A binder for the AP2 domain-containing protein of the Rhizobium/Agrobacterium group faces a problem of chemical matching. The target is small and mixes nonpolar side chains with charged ones, so a partner must bury hydrophobic surface while compensating any polar group it removes from water. The binder here is a 122-residue nanobody, and residues are numbered sequentially along each chain, not by an antibody convention.

Target sequence: MISFDYTDGAGVYAGKATRGRSGLRYRRFETAAEALRFAVEDMPGAQQRGSLLEVNEARFDHNQIRALYDAPDYPLSRRSK

Starting binder: AVQLQASGGGFVQPGGSLRLSCAASGFTFGLIVMGWFRQAPGKEREFVSYINLITGGTYYEDSVKGRFTISRDNSKNTVYLQMNSLRAEDTATYYCAADSSGDLRGGGNVYWGQGTQVTVSS

All structures and binding outcomes below are computed, not measured in the laboratory. Each mutant is built from the best design so far, the incumbent, and is compared with it.

## Mutant 1: S101Y/G102Y

Two tyrosines replace Ser101 and Gly102 in the binder's CDR3. The starting design has no reliable placement on the target, so the old residues have no assignable contacts. The predicted outcome for engagement of the target is a loss. The mutant cannot be placed reliably either, which leaves the cause unknown, and it is discarded.

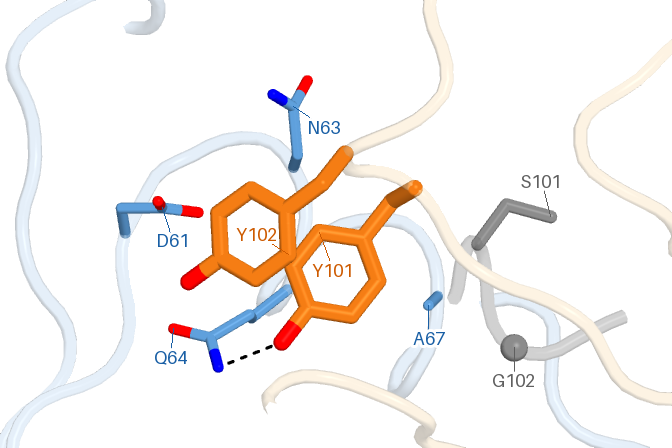
S101Y/G102Y near target Asp61, Asn63, Gln64 and Ala67, with the old binder laid onto the new pose, old side chains in gray, new ones in orange and target residues in blue. In every panel, a dashed line is a polar contact in that particular model; the discussion ignores those that don't recur across predictions.

## Mutant 2: S100D/S101L

The CDR3 serines at 100 and 101, whose partners are undefined, become an acid and a hydrophobe. This variant is predicted to be a weaker binder than the incumbent. Its position remains uncertain, and neither substitution can be singled out.

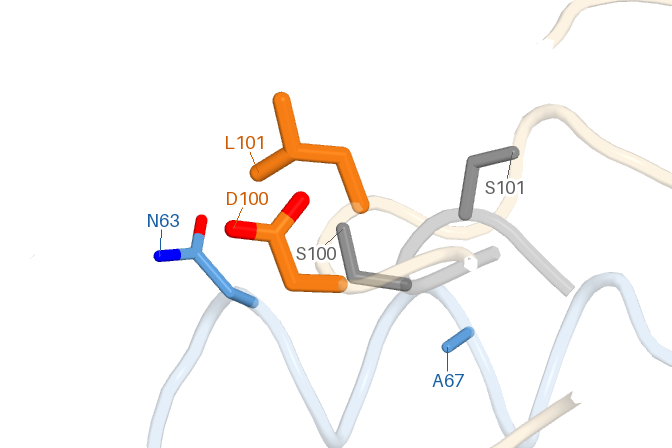
S100D/S101L beside target Asn63 and Ala67.

## Mutant 3: Y50T/T55S

In CDR2, Tyr50 loses its ring and Thr55 its methyl group, again with no established contacts to consult. The computed effect is unfavorable for binding. Smaller side chains offer less packing surface, but without a dependable complex that explanation is conjecture.

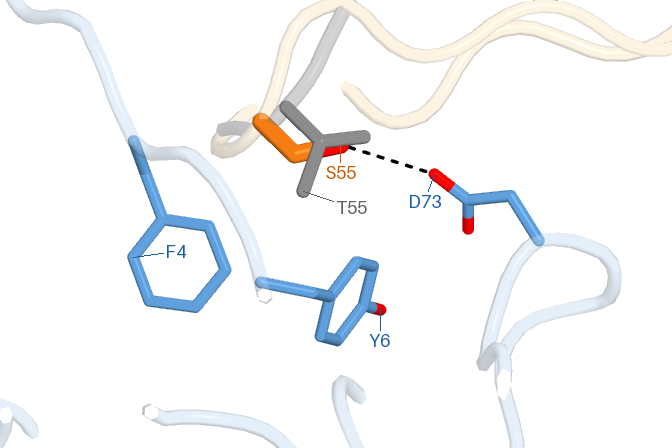
T55S with target Phe4, Tyr6 and Asp73.

## Mutant 4: S101D/G102Y

Aspartate replaces Ser101 and tyrosine replaces Gly102, two CDR3 residues with no known partners. Carrying both, the binder is predicted to be impaired relative to the incumbent, and no clear binding mode emerges. Mutant 1 shares G102Y, so the loop may need glycine's flexibility, although that substitution is never tested alone.

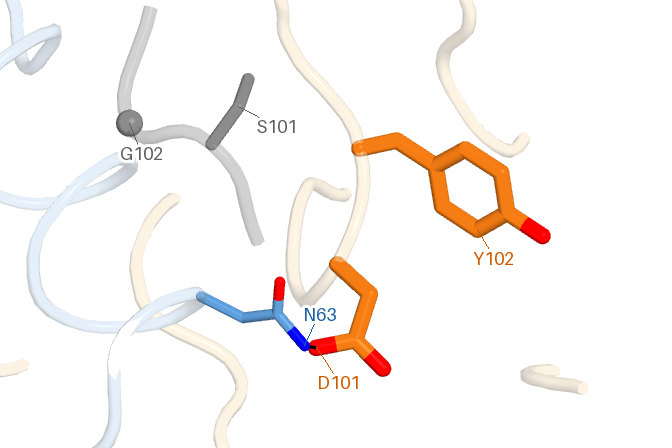
S101D/G102Y near target Asn63, with the old binder superposed on the new pose.

## Mutant 5: I54V/T55Y

CDR2 Ile54 shortens to valine while Thr55 grows to tyrosine, in a binder whose contacts are still unresolved. Together these substitutions are predicted to impair binding. The modelled complex is too uncertain to say why, and the starting design remains the incumbent.

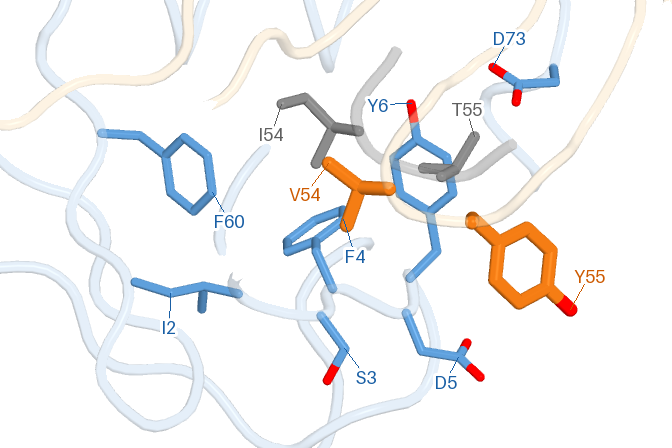
I54V/T55Y among target residues including Phe4, Tyr6, Phe60 and Asp73.

## Mutant 6: F29S/V110A

Two hydrophobic binder residues with no assigned contacts shrink, Phe29 in CDR1 to serine and Val110 in CDR3 to alanine. The predicted outcome for binding is an improvement, and this mutant becomes the incumbent.

The binder now has a defined position, with CDR1 against the target helix bearing Gln64, Ala67 and Leu68, and CDR2 against the N-terminal segment and the Pro72–Asp73 loop. Neither Ser29 nor Ala110 touches the target consistently. The benefit may therefore be indirect, perhaps through loop conformation, and can be credited only to the pair.

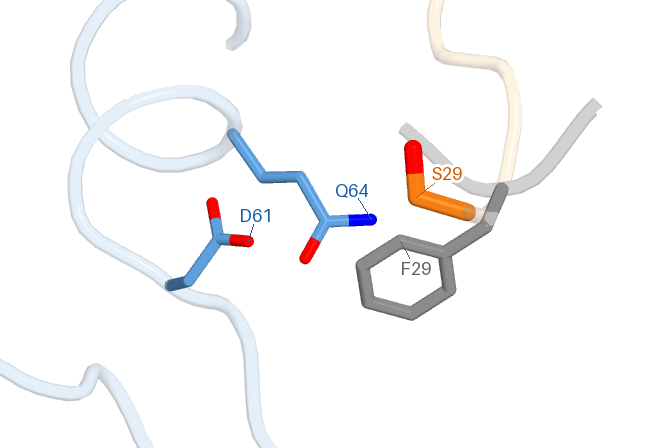
F29S near target Asp61 and Gln64.

## Mutant 7: N52M/I54W

Methionine and tryptophan enter CDR2. The old Asn52 hydrogen-bonds to target Tyr6 and Asp73 and rests against the latter. Binder Ile54 nestles among target Ser3, Phe4, Phe60 and Leu68, with a main-chain hydrogen bond to the Phe4 backbone.

The variant is predicted to be a far weaker binder than the incumbent, and it no longer has a reliable placement. Methionine cannot reproduce the amide's hydrogen bonds, and tryptophan may be too large for the space, so both could contribute.

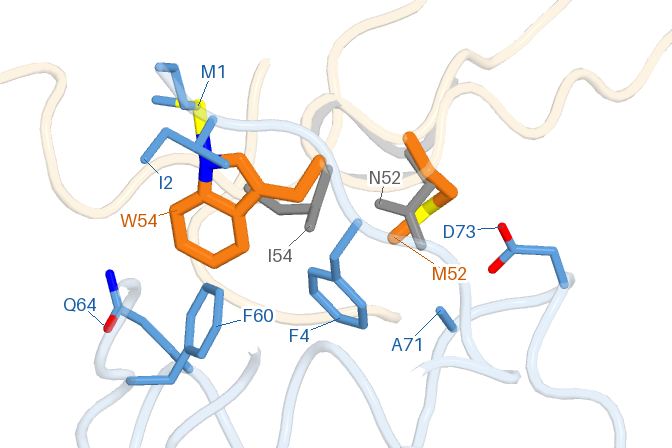
N52M/I54W with target residues including Ile2, Phe4, Phe60 and Asp73.

## Mutant 8: I32S/T55I

CDR1 Ile32, which lies against target Gln64, Ala67 and Leu68, becomes serine. CDR2 Thr55, which touches target Tyr6 and hydrogen-bonds to Asp73, becomes isoleucine. The computed effect is strongly unfavorable for binding, and the complex becomes ill-defined. Polarity is plausibly mismatched at both sites, with a hydroxyl offered to nonpolar helix side chains and a hydrocarbon to a carboxylate.

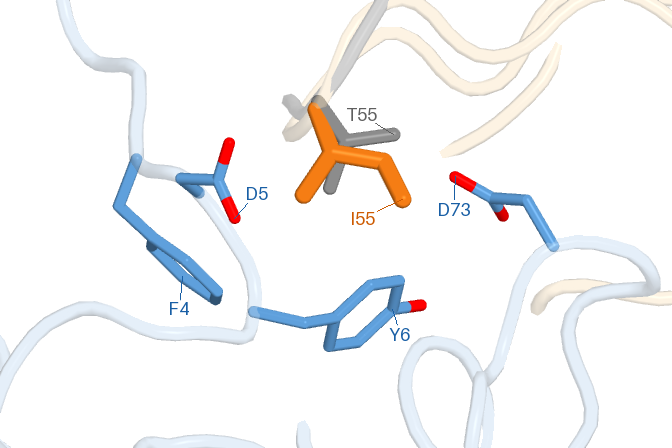
T55I near target Phe4, Asp5, Tyr6 and Asp73, with the mutant laid onto the earlier design's pose.

## Mutant 9: Y59W

Tryptophan replaces CDR2 Tyr59, which leans on target Pro72 and Asp73. Carrying Y59W, the binder is essentially unchanged in predicted binding. Trp59 keeps the proline contact but not the one with Asp73, suggesting that a larger ring adds little here. The incumbent stays, with its tyrosine.

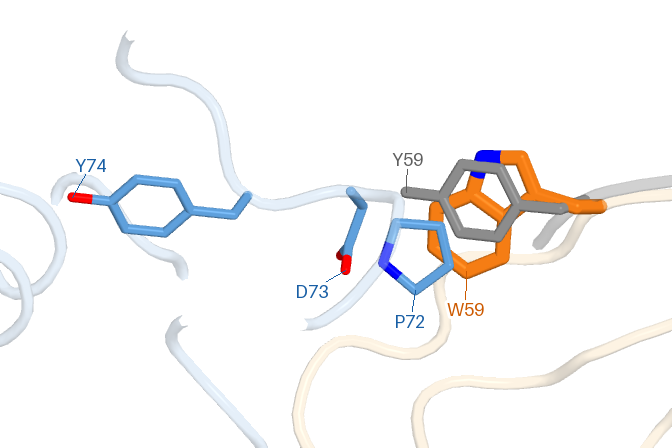
Y59W beside target Pro72, Asp73 and Tyr74.

## Mutant 10: S29F/D99G

Phenylalanine returns to binder position 29, and CDR3 Asp99 becomes glycine. Neither outgoing residue has a persistent target contact. When introduced together, the substitutions are predicted to impair binding. The new residues make no lasting contact either, so the interface does not explain the loss. The result agrees with mutant 6 in disfavoring Phe29, but a second substitution confounds each comparison.

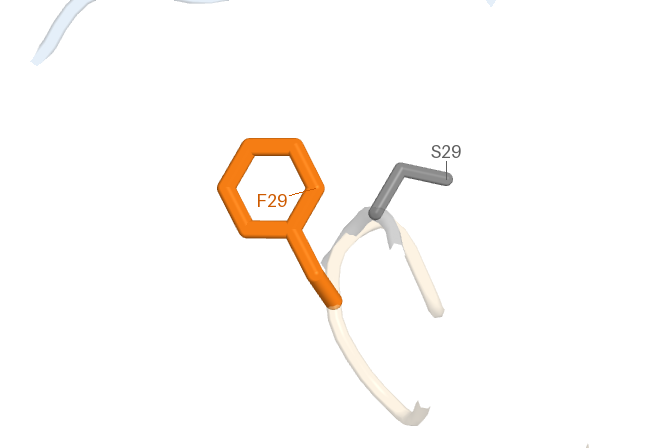
S29F, with no target residue close enough to be drawn.

## Mutant 11: I54W

Tryptophan now enters alone, replacing the isoleucine that contacts target Ser3, Phe4, Phe60 and Leu68. The predicted outcome for target engagement is a loss. Trp54 keeps Phe4, Phe60 and the backbone hydrogen bond, but gives up Ser3 and Leu68 for Ile2, while binder Thr55 gains contact with Phe4.

The flat indole probably fits this cluster less well than a compact, branched chain. Mutant 7, built on the same incumbent, fares much worse, which implies that N52M carries its own cost, at least alongside Trp54.

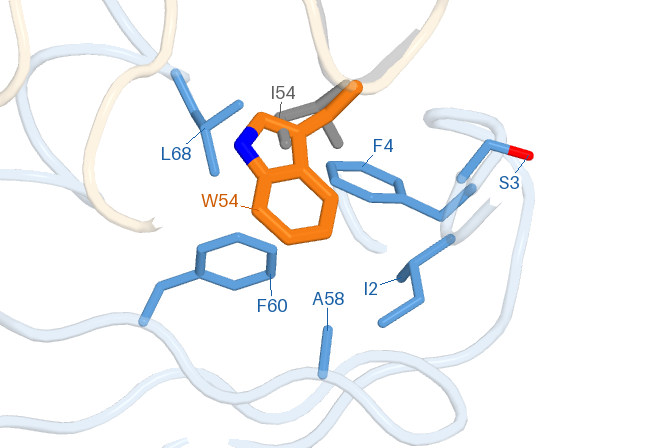
I54W among target Ile2, Ser3, Phe4, Ala58, Phe60 and Leu68.

## Mutant 12: G30Q/Y50D

Binder Gly30, which only grazes target Gln64, becomes glutamine, and Tyr50, which rests on target Pro72, becomes aspartate. This variant is expected to bind far more weakly than the incumbent, and it cannot be positioned with confidence. Asp50 would remove ring-on-proline packing and bring negative charge near target Asp73, while Gln30 may crowd or strain CDR1. Their shares cannot be separated.

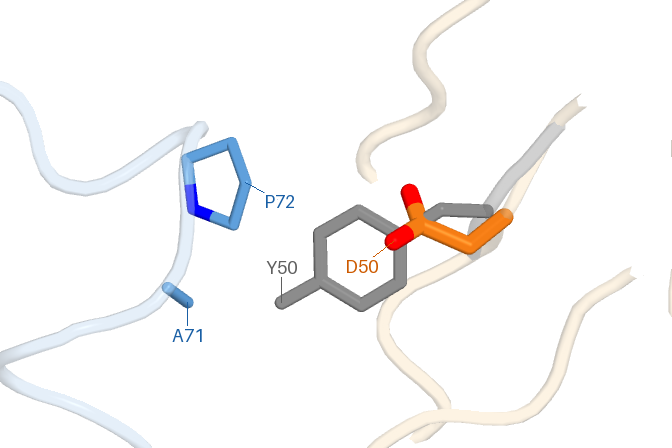
Y50D near target Ala71 and Pro72, with the mutant superposed on the earlier design's pose.

## Mutant 13: I32S/L53V

Serine again replaces binder Ile32, which covers target Gln64, Ala67 and Leu68, and valine replaces CDR2 Leu53, which just brushes target Ile2. The modelled effect is unfavorable for binding. Ser32 reaches only Ala67, Val53 has no stable partner, and binder Ile54 loses its backbone hydrogen bond to Phe4. Thinner packing on the helix may loosen CDR2, although L53V could equally disturb its immediate neighbor.

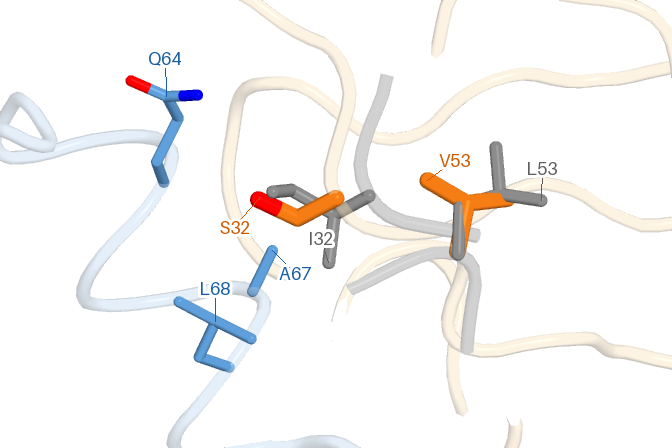
I32S/L53V with target Gln64, Ala67 and Leu68.

## Mutant 14: I54T/T55N

Two adjacent CDR2 residues become more polar: Ile54, seated among target Ser3, Phe4, Phe60 and Leu68, and Thr55, which spans target Tyr6 and Asp73. Carrying this pair, the binder is severely impaired in predicted binding, and its placement becomes unreliable. Threonine probably covers the hydrophobic cluster poorly, and asparagine may not reproduce the geometry of the hydroxyl's bond to Asp73.

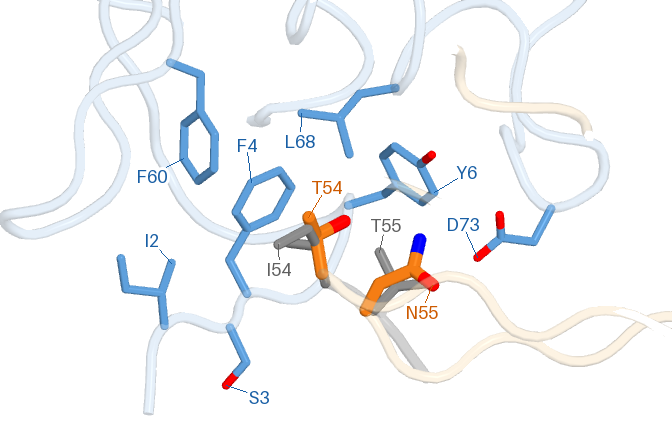
I54T/T55N near target residues including Phe4, Tyr6, Phe60, Leu68 and Asp73, with the mutant laid onto the earlier design's pose.

## Mutant 15: Y59I

Isoleucine replaces binder Tyr59, the ring that contacts target Pro72 and Asp73. The substitution is predicted to improve binding, and it joins F29S/V110A in the new incumbent. Ile59 touches only Pro72, while in CDR1 Ser29 gains a hydrogen bond to target Asp61.

Trp59 also gives up Asp73, without benefit, so shedding that contact is not a sufficient explanation. A smaller aliphatic side chain may instead let the whole binder settle more favorably.

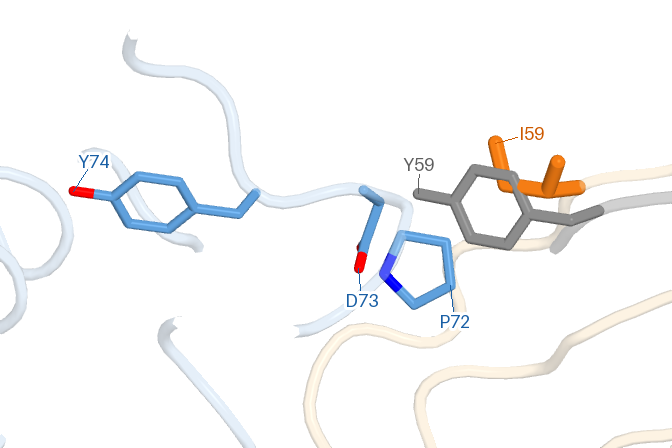
Y59I beside target Pro72, Asp73 and Tyr74.

## Mutant 16: G30D/I32T

Both substitutions fall in CDR1, where Gly30 now hydrogen-bonds through its backbone to target Gln64, and Ile32 still meets Gln64, Ala67 and Leu68. The predicted outcome for binding is a large loss, with no trustworthy complex remaining. Aspartate may distort the loop or be repelled by target Asp61, and threonine offers the helix less nonpolar surface. Either could be responsible.

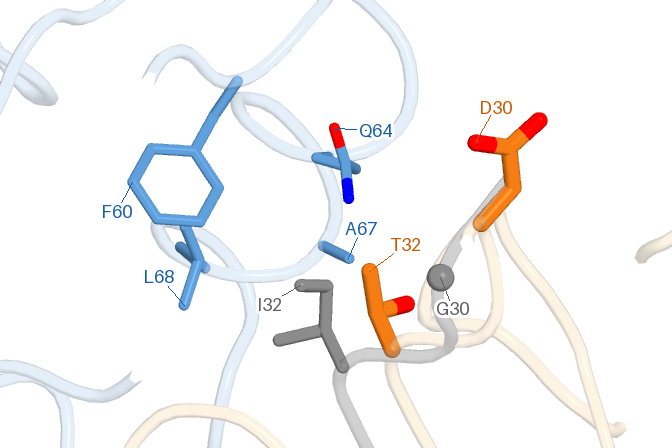
G30D/I32T with target Phe60, Gln64, Ala67 and Leu68.

## Mutant 17: G57K/N109Y

Lysine replaces CDR2 Gly57, which makes marginal contact with target Asp73, and tyrosine replaces CDR3 Asn109, which has no regular target partner. This variant is predicted to be a far stronger binder than the incumbent, and both substitutions are kept.

Lys57 lies against Asp73, whereas Tyr109 makes no consistent contact. Elsewhere, binder Ile32 reaches target Phe60, Val33 meets target Ala67, and Tyr50 gains a hydrogen bond to Asp73. Attraction between lysine and the carboxylate plausibly draws the surfaces together, but no salt bridge is established, and an indirect contribution from Tyr109 cannot be excluded.

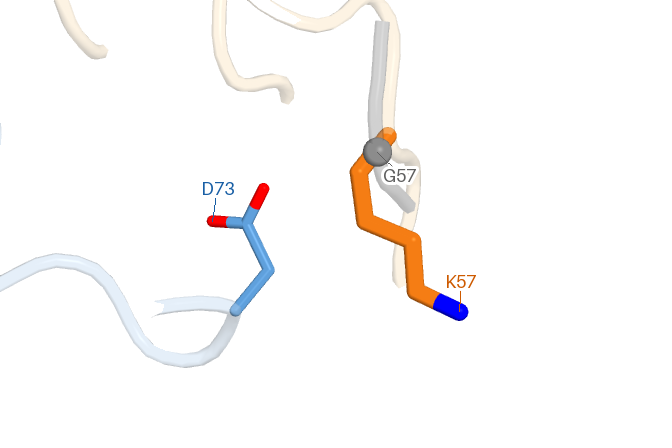
G57K next to target Asp73.

## What the target asks of a binder

The best design overall is mutant 17, which carries F29S/G57K/Y59I/N109Y/V110A. It has a confidently modelled interface and is predicted to bind far better than the starting nanobody.

Final sequence: AVQLQASGGGFVQPGGSLRLSCAASGFTSGLIVMGWFRQAPGKEREFVSYINLITGKTIYEDSVKGRFTISRDNSKNTVYLQMNSLRAEDTATYYCAADSSGDLRGGGYAYWGQGTQVTVSS

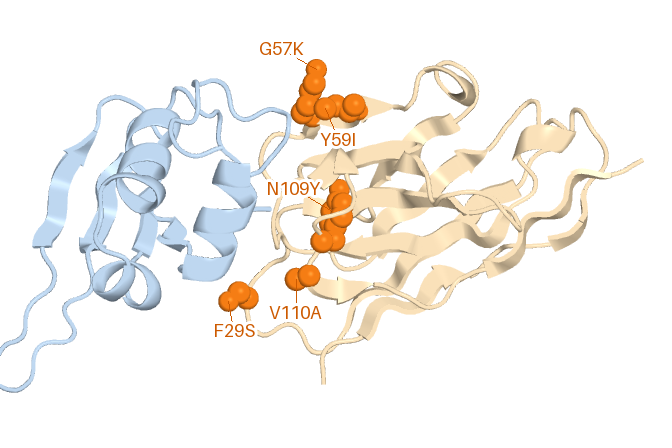
The whole final complex, with the target in pale blue, the binder in pale orange and the side chains that differ from the start as orange spheres.

The predictions favor branched aliphatic residues at binder positions 32 and 54. Ile32 covers the target helix and Ile54 bonds to the Phe4 backbone, and both meet target Phe60 and Leu68. Beside this hydrophobic core, they favor hydrogen-bond donors around target Asp73, supplied by Tyr50, Asn52 and Thr55, with Lys57 alongside. Asn52 and Thr55 also engage target Tyr6. Target Pro72 receives the Tyr50 ring and position 59, where isoleucine is preferred to either aromatic residue tried.

In CDR1, the small Ser29 and Gly30 hydrogen-bond to target Asp61 and Gln64, respectively. Binder Val33 and Ser100 touch target Ala67, Ser100 bonds to Asp70, Leu104 meets Asp70 and Pro72, and framework Arg72 touches Met1, although no mutant isolates these contributions.

The predictions disfavor tryptophan at 54 and, alongside it, methionine at 52. With the caution due to paired substitutions, they also argue against small polar residues at 32 or 54, replacing Gly30 or Thr55, phenylalanine at 29, and an acid at 50 near the target's own carboxylate.